Side-chain swaps in a minibinder against YciE

The target is the ferritin-like metal-binding protein YciE from Dyadobacter: MNTDSSKSEFNLDYELSDHPDNFHHFLNGIQNAYWAENIQLKTFPRWALLAHSQELRKSVLDYILMTAGHVQHIENIFEILAQKTRGKIDTVLKDVMQKSEQNAENRVIMSTTADSVIIKGLCEIALYQIEIYEKLNAMAKAFNHQKISELIEKTLKEEHEFFRYFQKLRERITK

The starting binder has 65 residues: ERERRRRRLLRRVIRLIKEIARSLIDLIKTSPNPEDTDDAFLEFLEEIEELWDELDLDDDFDLAA

Computed backbone of the complex, before any changes:
Amino acid sequence: MNTDSSKSEFNLDYELSDHPDNFHHFLNGIQNAYWAENIQLKTFPRWALLAHSQELRKSVLDYILMTAGHVQHIENIFEILAQKTRGKIDTVLKDVMQKSEQNAENRVIMSTTADSVIIKGLCEIALYQIEIYEKLNAMAKAFNHQKISELIEKTLKEEHEFFRYFQKLRERITK
Amino acid sequence: ERERRRRRLLRRVIRLIKEIARSLIDLIKTSPNPEDTDDAFLEFLEEIEELWDELDLDDDFDLAA
């Protein structure tokens, strides 16, 4: 019988691996989130260029900065889980982002501001990310893994703050 | 080793994205007319696209598939 407390990190790995179906479900969700945050970093610079108002441009840049922090949070989670940093496509988010970008580009081609389309897309993305991180948070709490829960909760709080900000900005833009 | 190198490259790319984003936020404060900042945003987009293309060449790093 081994009760050595110096193996606490090893014991955490065992706790996550004790439920292989739950572990793989959580890992898949983390991989989807990793892809989502990185594709946002890849995509949002174009949305900032397409935006007309400086307020919206700054808002996109602020969201880019938040997203960069989220990538670091997820890389820390992969390290805790001893897993490769790998992304898996989230087809729901991909579809939302592609449609929003296409609509925004069409508005610019028509010499019409794209701002209402961009802010609508940002609201949809932030709301979707809230839903995703709420599910991941519930799973992390079920595993009773404090550090992973803290990283997910911080990310979730930031998405809530931006969602509220985007909703207010959208009301100003669409009035 | 290869994964470690990819992670270092990604961290460098993200650091650059953050630096440019902060610089553009500062530029907006002194340039209220969006047309005066369009070239800076275009340069941001072009530089980011080039950096992401470099990352996408790694078989183990799949952001688009």

The site is a largely helical face of the target, with nonpolar patches around Leu41, Pro45, Leu49, Leu61 and Leu65, bordered by polar residues such as Lys42, Gln54 and Arg57. The binder lays two helices across it, joined by a short loop and followed by a tail. All structures and binding effects described here are computed, and none has been measured.

What happens when the binder's Glu3 goes to Phe, Leu10 to Ile and Leu42 to Phe? Computed binding stays about level, and the starting design is kept. Phe3 still lies against target Lys84 but cannot make the glutamate's hydrogen bond to the backbone of target Thr85. Ile10 only grazes the target, as leucine did, and Phe42 keeps the contact with target Leu49.

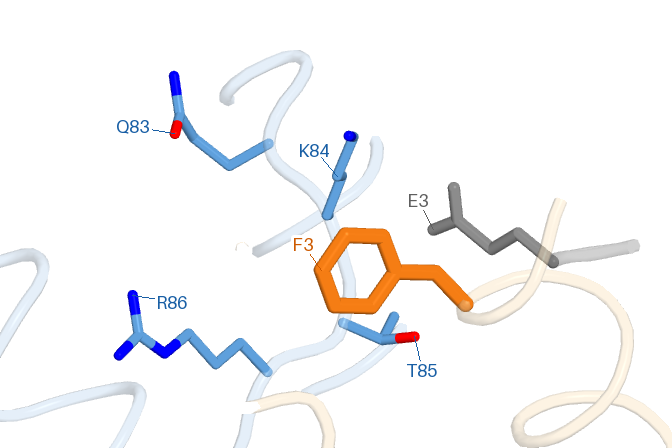
Glu3 to Phe near target Lys84 and Thr85, with the old side chain gray, the new one orange and target residues blue. In every panel, a dashed line is a polar contact in that particular model; a bond that most other predictions lack is treated as absent in the text.

How does a mutant with Ile25 to Trp, Thr37 to Gly and Leu45 to Trp fare? It underperforms badly in silico. Trp25 keeps target Lys58 but loses Leu61, perhaps because the broad ring fits poorly there. Gly37 has no hydroxyl to continue threonine's hydrogen bonds to target Gln54 and Arg57. Trp45 retains its neighbors, making the other swaps likelier causes.

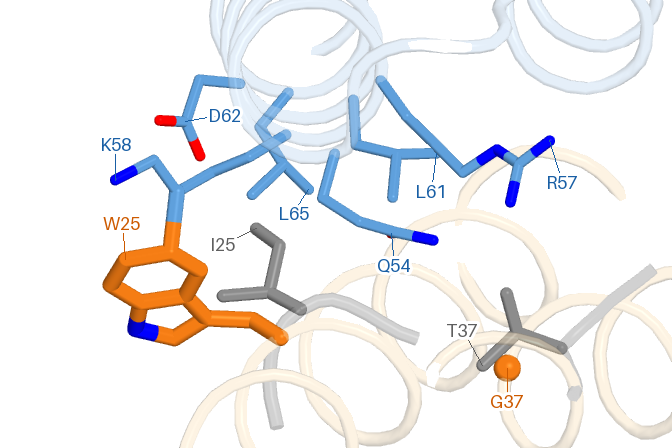
Ile25 to Trp and Thr37 to Gly, with target Gln54, Arg57, Lys58 and Leu61.

What comes of Asp56 to Gln together with Ala65 to Leu? The predicted effect is positive, and this becomes the best design so far. The binder's terminal alanine had no lasting contact, whereas leucine nestles among target Ile39, Thr43, Lys94, Met97 and Gln98. Binder Leu63 and Ala64 also gain backbone hydrogen bonds to target Lys42 and Lys94. Anchoring the tail probably outweighs the loss of Asp56's salt bridge to target Lys42.

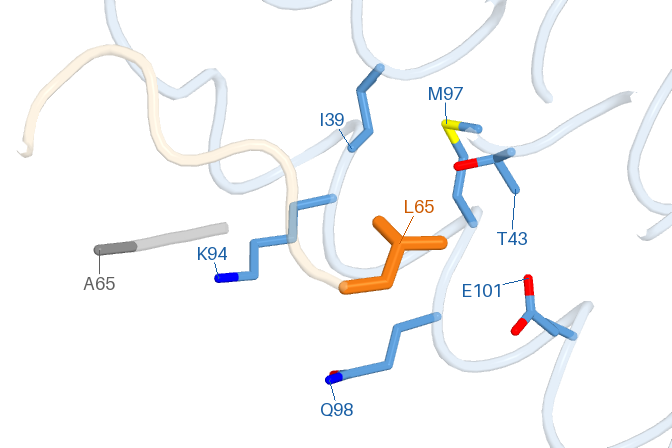
Ala65 to Leu among target Ile39, Thr43, Lys94, Met97 and Gln98, with the old binder laid onto the new pose.

Suppose the binder's Phe44 becomes Leu and its Leu65 becomes Ile? Computed binding goes down. Leu44 loses the ring's contacts with target Pro45, Leu61 and Ile64. Ile65 holds target Ile39 and Gln98 but lets go of Thr43, Lys94 and Met97, suggesting that a side chain branched nearer the backbone fits less well. Either swap could be responsible.

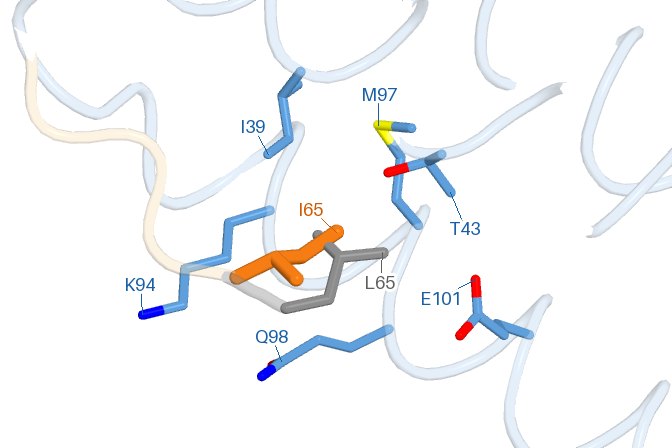
Leu65 to Ile, with target Ile39, Thr43, Lys94, Met97 and Gln98.

What do Glu49 to Pro and Asp60 to Asn do? The predicted effect is negative. Glu49 only brushed target Arg46, and Asn60 finds target Lys88, so these contacts explain little. Proline lacks the backbone NH a helix needs and may distort the second helix.

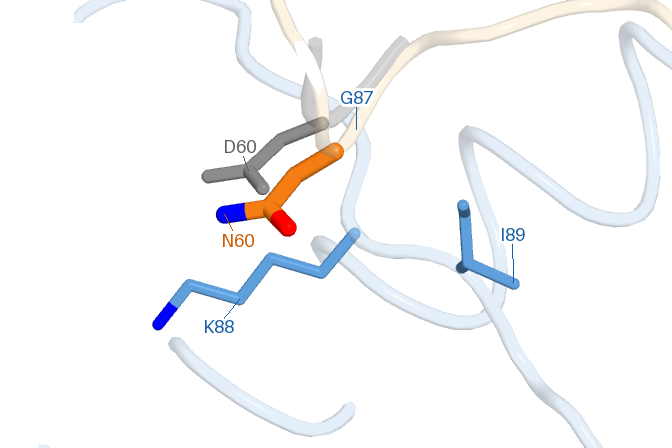
Asp60 to Asn beside target Gly87, Lys88 and Ile89.

How about Leu10 to Gln, Pro34 to Val and Trp52 to Phe? This mutant outperforms in silico and becomes the best design so far. Leu10 hardly met the target, but the amide of Gln10 hydrogen-bonds to target Tyr34 and Asn38 while the side chain rests against Val71 and Glu75. Val34 extends proline's contact with target Gln54 to His52, Ser53 and Arg57. Phe52 keeps target Leu41 and Lys42 and adds Asn38. Each swap gains something, so the credit cannot be assigned.

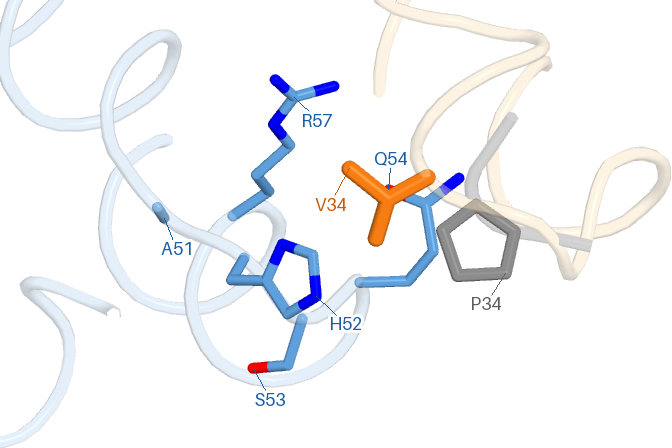
Pro34 to Val beside target His52, Ser53, Gln54 and Arg57.

What follows from Arg7 to Lys, Leu45 to Ser and Leu63 to Tyr? The predicted effect is about neutral, so the best design so far stands. Lys7 loses arginine's salt bridge to target Glu79, and Ser45 keeps target Pro45 but not Arg46. Tyr63 gives up target Trp35 and Ile39 while preserving the backbone hydrogen bond to Lys42. These side-chain contacts appear fairly forgiving.

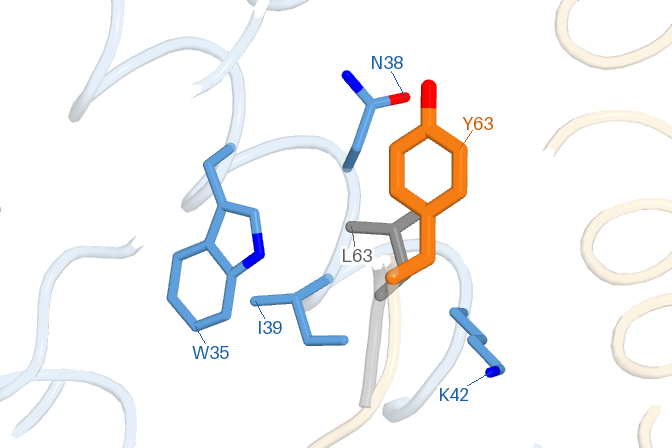
Leu63 to Tyr, with target Trp35, Asn38, Ile39 and Lys42.

Where do the binder swaps Pro32 to Ile, Asp38 to Glu and Leu65 to Val lead? The mutant underperforms in silico. Position 32 had little contact to lose, but the longer Glu38 fails to keep the salt bridge to target Arg57. Val65 merely skims target Lys94, apparently too short for the pocket leucine occupied. Both losses may matter.

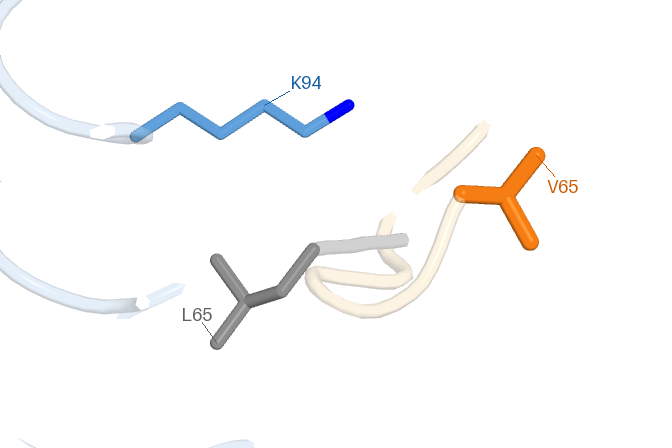
Leu65 to Val near target Lys94, with the old binder laid onto the new pose.

What if Ile25 becomes His and Phe41 becomes Asp? Computed binding goes down sharply, and the binder can no longer be placed reliably. Ile25 lay against target Lys58 and Leu61, while Phe41 covered target Ala48, Leu49, Arg57 and Leu61. Burying polar groups in this mostly greasy patch, especially a charged aspartate, is probably costly even with an arginine nearby.

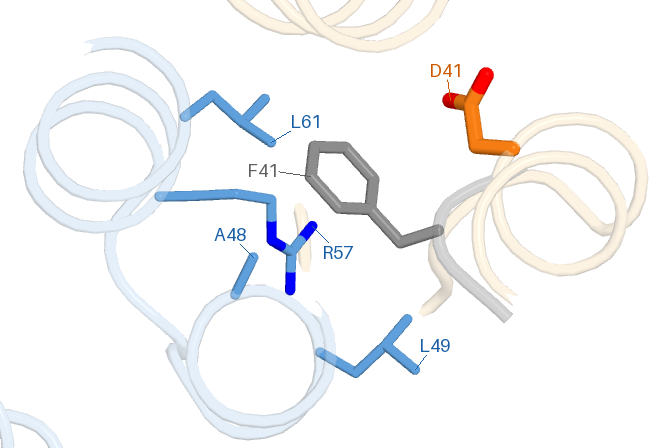
Phe41 to Asp, with target Ala48, Leu49, Arg57 and Leu61.

Do Arg22 to Asn and Asn33 to Asp make a difference? Computed binding hardly moves, and neither is kept. Asn22 still rests on target Leu65, so that contact needs no positive charge. Residue 33 hydrogen-bonds to target Gln54 through its backbone, which aspartate does just as asparagine did.

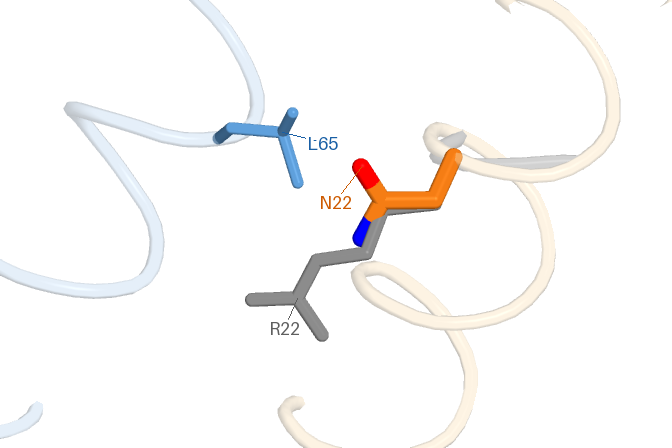
Arg22 to Asn beside target Leu65.

What is the result of Ile17 to Ser, Phe41 to Leu and Ile48 to Met? The mutant roughly ties the best design so far in silico and is set aside. Ser17 largely withdraws from target Leu41, while Met48 shifts onto that residue from target Lys42 and Pro45, possibly compensating. Binder Leu41 retains target Ala48, Leu49 and Arg57, though not Leu61. Greasy character seems to matter more there than an aromatic ring.

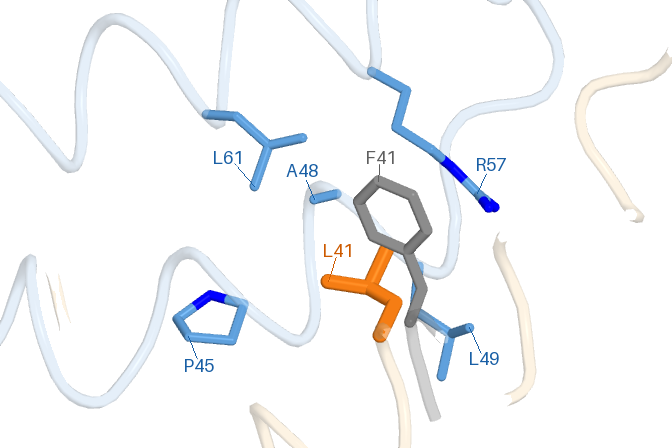
Phe41 to Leu, with target Pro45, Ala48, Leu49, Arg57 and Leu61.

And Ile17 to Ser combined with Phe61 to Ile and Ala64 to Asn? The predicted effect is negligible, and the mutant is not adopted. Ser17 again loosens from target Leu41, this time without Met48, so that contact looks dispensable. Ile61 keeps target Tyr34 and trades Asn38 for Trp35. Asn64 preserves the backbone hydrogen bond to target Lys94.

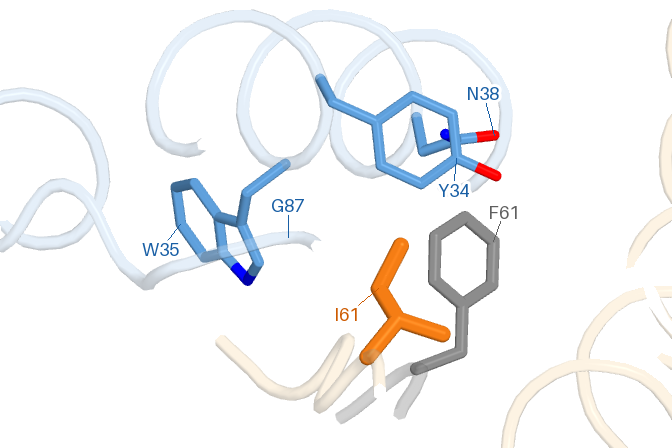
Phe61 to Ile beside target Tyr34, Trp35 and Asn38.

How do Ile14 to Val, Asp60 to Gly and Phe61 to Val compare? Computed binding is about the same, so nothing carries forward. Val14 keeps target Ala68 and Val71 but falls short of Gln72. Gly60 drops a salt bridge to target Lys84, and Val61 moves from target Tyr34 and Asn38 to Gly87. This stretch of the tail seems to contribute little.

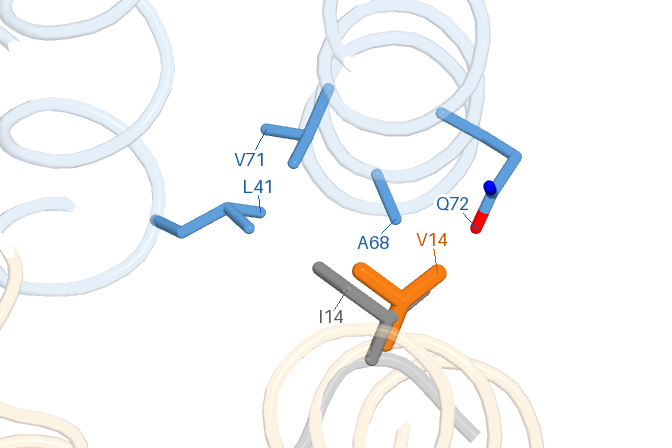
Ile14 to Val, with target Leu41, Ala68, Val71 and Gln72.

What do Glu3 to Ala, Ile28 to Met and Asn33 to Ala bring? The predicted effect is strongly negative. Ala3 loses its hydrogen bonding to target Thr85, although Phe3 was tolerated earlier. Met28 leaves target Gln54, Arg57 and Lys58 for Leu49, and both Ala33 and binder Thr37 lose their bonds to target Gln54. The binder's turn has probably shifted off its seat, though no single swap can be blamed.

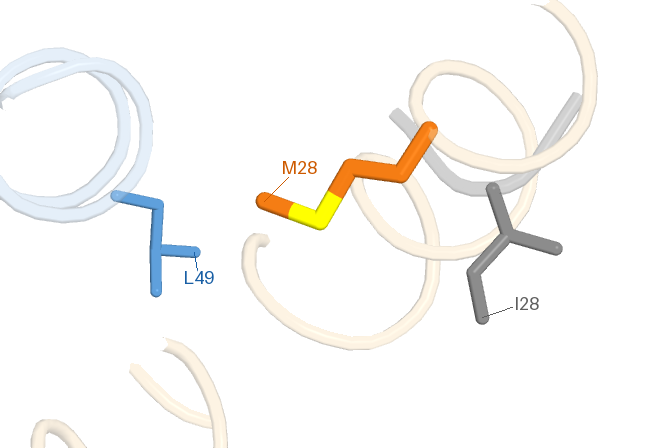
Ile28 to Met near target Leu49, with the old binder laid onto the new pose.

What about the binder's Asn33 to Asp, Phe44 to Tyr and Leu65 to Phe? The mutant underperforms severely in silico, with no trustworthy placement on the target. Asp33 was tolerated before, which points to the other swaps. Tyr44 may push a hydroxyl into the nonpolar patch of target Pro45, Leu61 and Ile64, and Phe65 may suit leucine's pocket poorly.

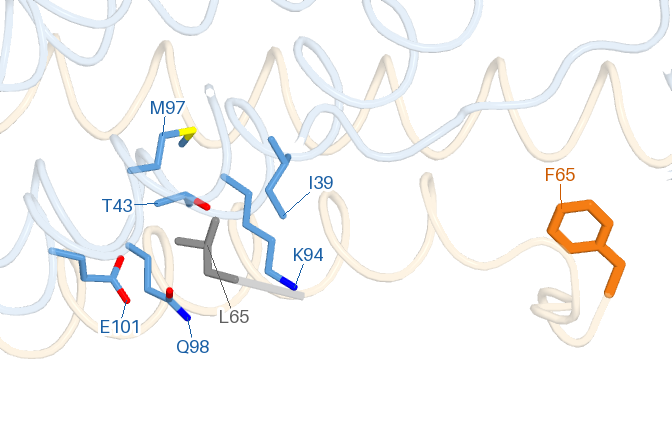
Leu65 to Phe among target Ile39, Thr43, Lys94, Met97 and Gln98, with the mutant laid onto the earlier design's pose.

What happens when Ile14 to Val is paired with Leu63 to Tyr? Computed binding holds steady, and the best design so far remains. As before, Val14 keeps target Ala68 and Val71, while Tyr63 keeps target Asn38 and the backbone bond to Lys42. The repeat supports some latitude at both positions.

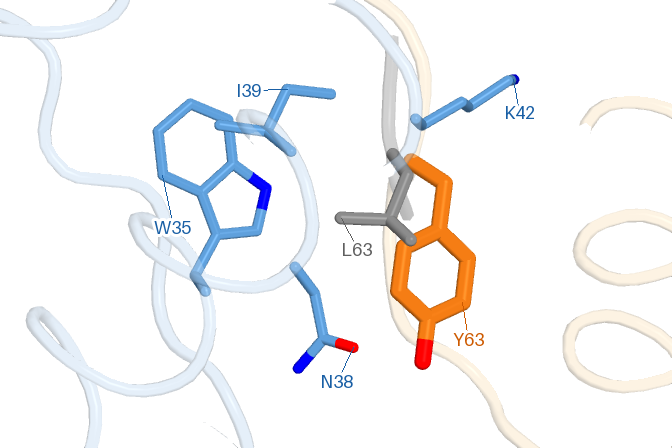
Leu63 to Tyr beside target Trp35, Asn38, Ile39 and Lys42.

How does a mutant with Asp38 to Leu, Phe52 to Trp and Leu63 to Glu perform? Computed binding goes down steeply. Leu38 cannot form the salt bridge to target Arg57. Glu63 abandons target Trp35, Asn38 and Ile39 along with the backbone bond to Lys42, plausibly because charge suits that partly nonpolar surface poorly. Trp52 touches the same residues as phenylalanine and is a less obvious cause.

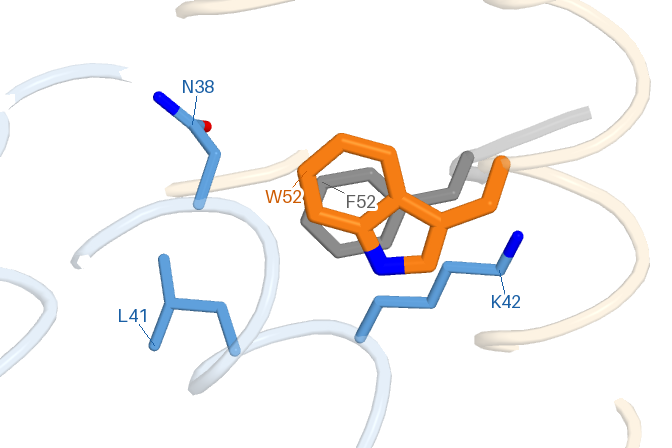
Phe52 to Trp, with target Asn38, Leu41 and Lys42.

What comes of the binder's Arg6 to Glu, Phe44 to Leu and Leu65 to Phe? The predicted effect is heavily negative. Glu6 loses only faint contacts, though binder Glu3 and Gln10 also lose hydrogen bonds. Leu44 retains target Pro45 but not Leu61 or Ile64. Phe65 keeps leucine's neighbors but loses the backbone bond to target Gln98. Positions 44 and 65 change together again, so their effects remain entangled.

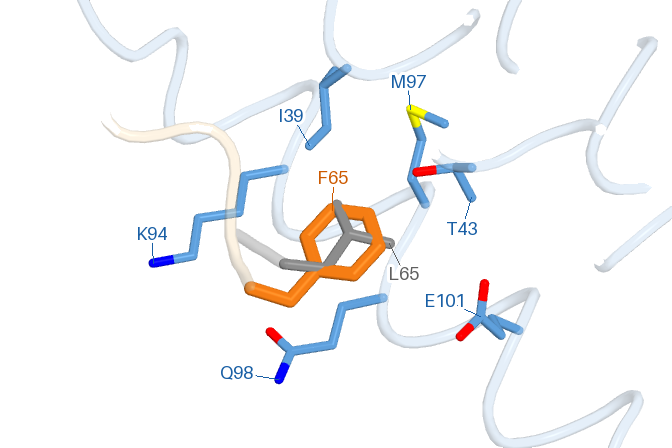
Leu65 to Phe, with target Ile39, Thr43, Lys94, Met97 and Gln98.

The best design overall outperforms the start in silico and has a confidently modelled interface. It carries Leu10 to Gln, Pro34 to Val, Trp52 to Phe, Asp56 to Gln and Ala65 to Leu: ERERRRRRLQRRVIRLIKEIARSLIDLIKTSPNVEDTDDAFLEFLEEIEELFDELQLDDDFDLAL

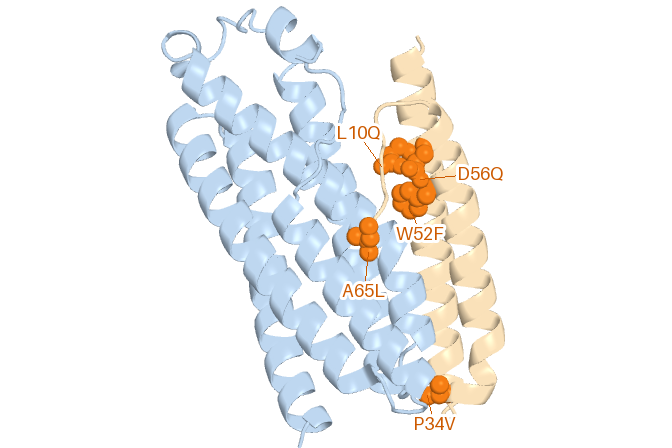
The final complex, with the target pale blue, the binder pale orange and the side chains that differ from the start as orange spheres.

The predictions favor a nonpolar core over target Pro45, Leu49, Leu61 and Ile64, supplied by binder Ile25, Phe44 and a Phe or Leu at 41. Near the turn, they favor binder Ile28, Thr37 and Asp38 engaging target Gln54 and Arg57. In the tail they favor leucine at binder position 65, reaching target Ile39 and Met97, with Leu or Tyr at 63. Binder Gln10, bonding to target Tyr34 and Asn38, is favored as a group with Val34 and Phe52, while binder positions 14, 17, 22 and 61 look more permissive.

Although the swaps were never tested singly, the predictions argue against polar groups in the core, tryptophan at 25, proline in the middle of the second helix and a negative charge at 63. They also disfavor losing the bonds to target Gln54 and Arg57, or replacing the terminal leucine with Ile, Val or Phe.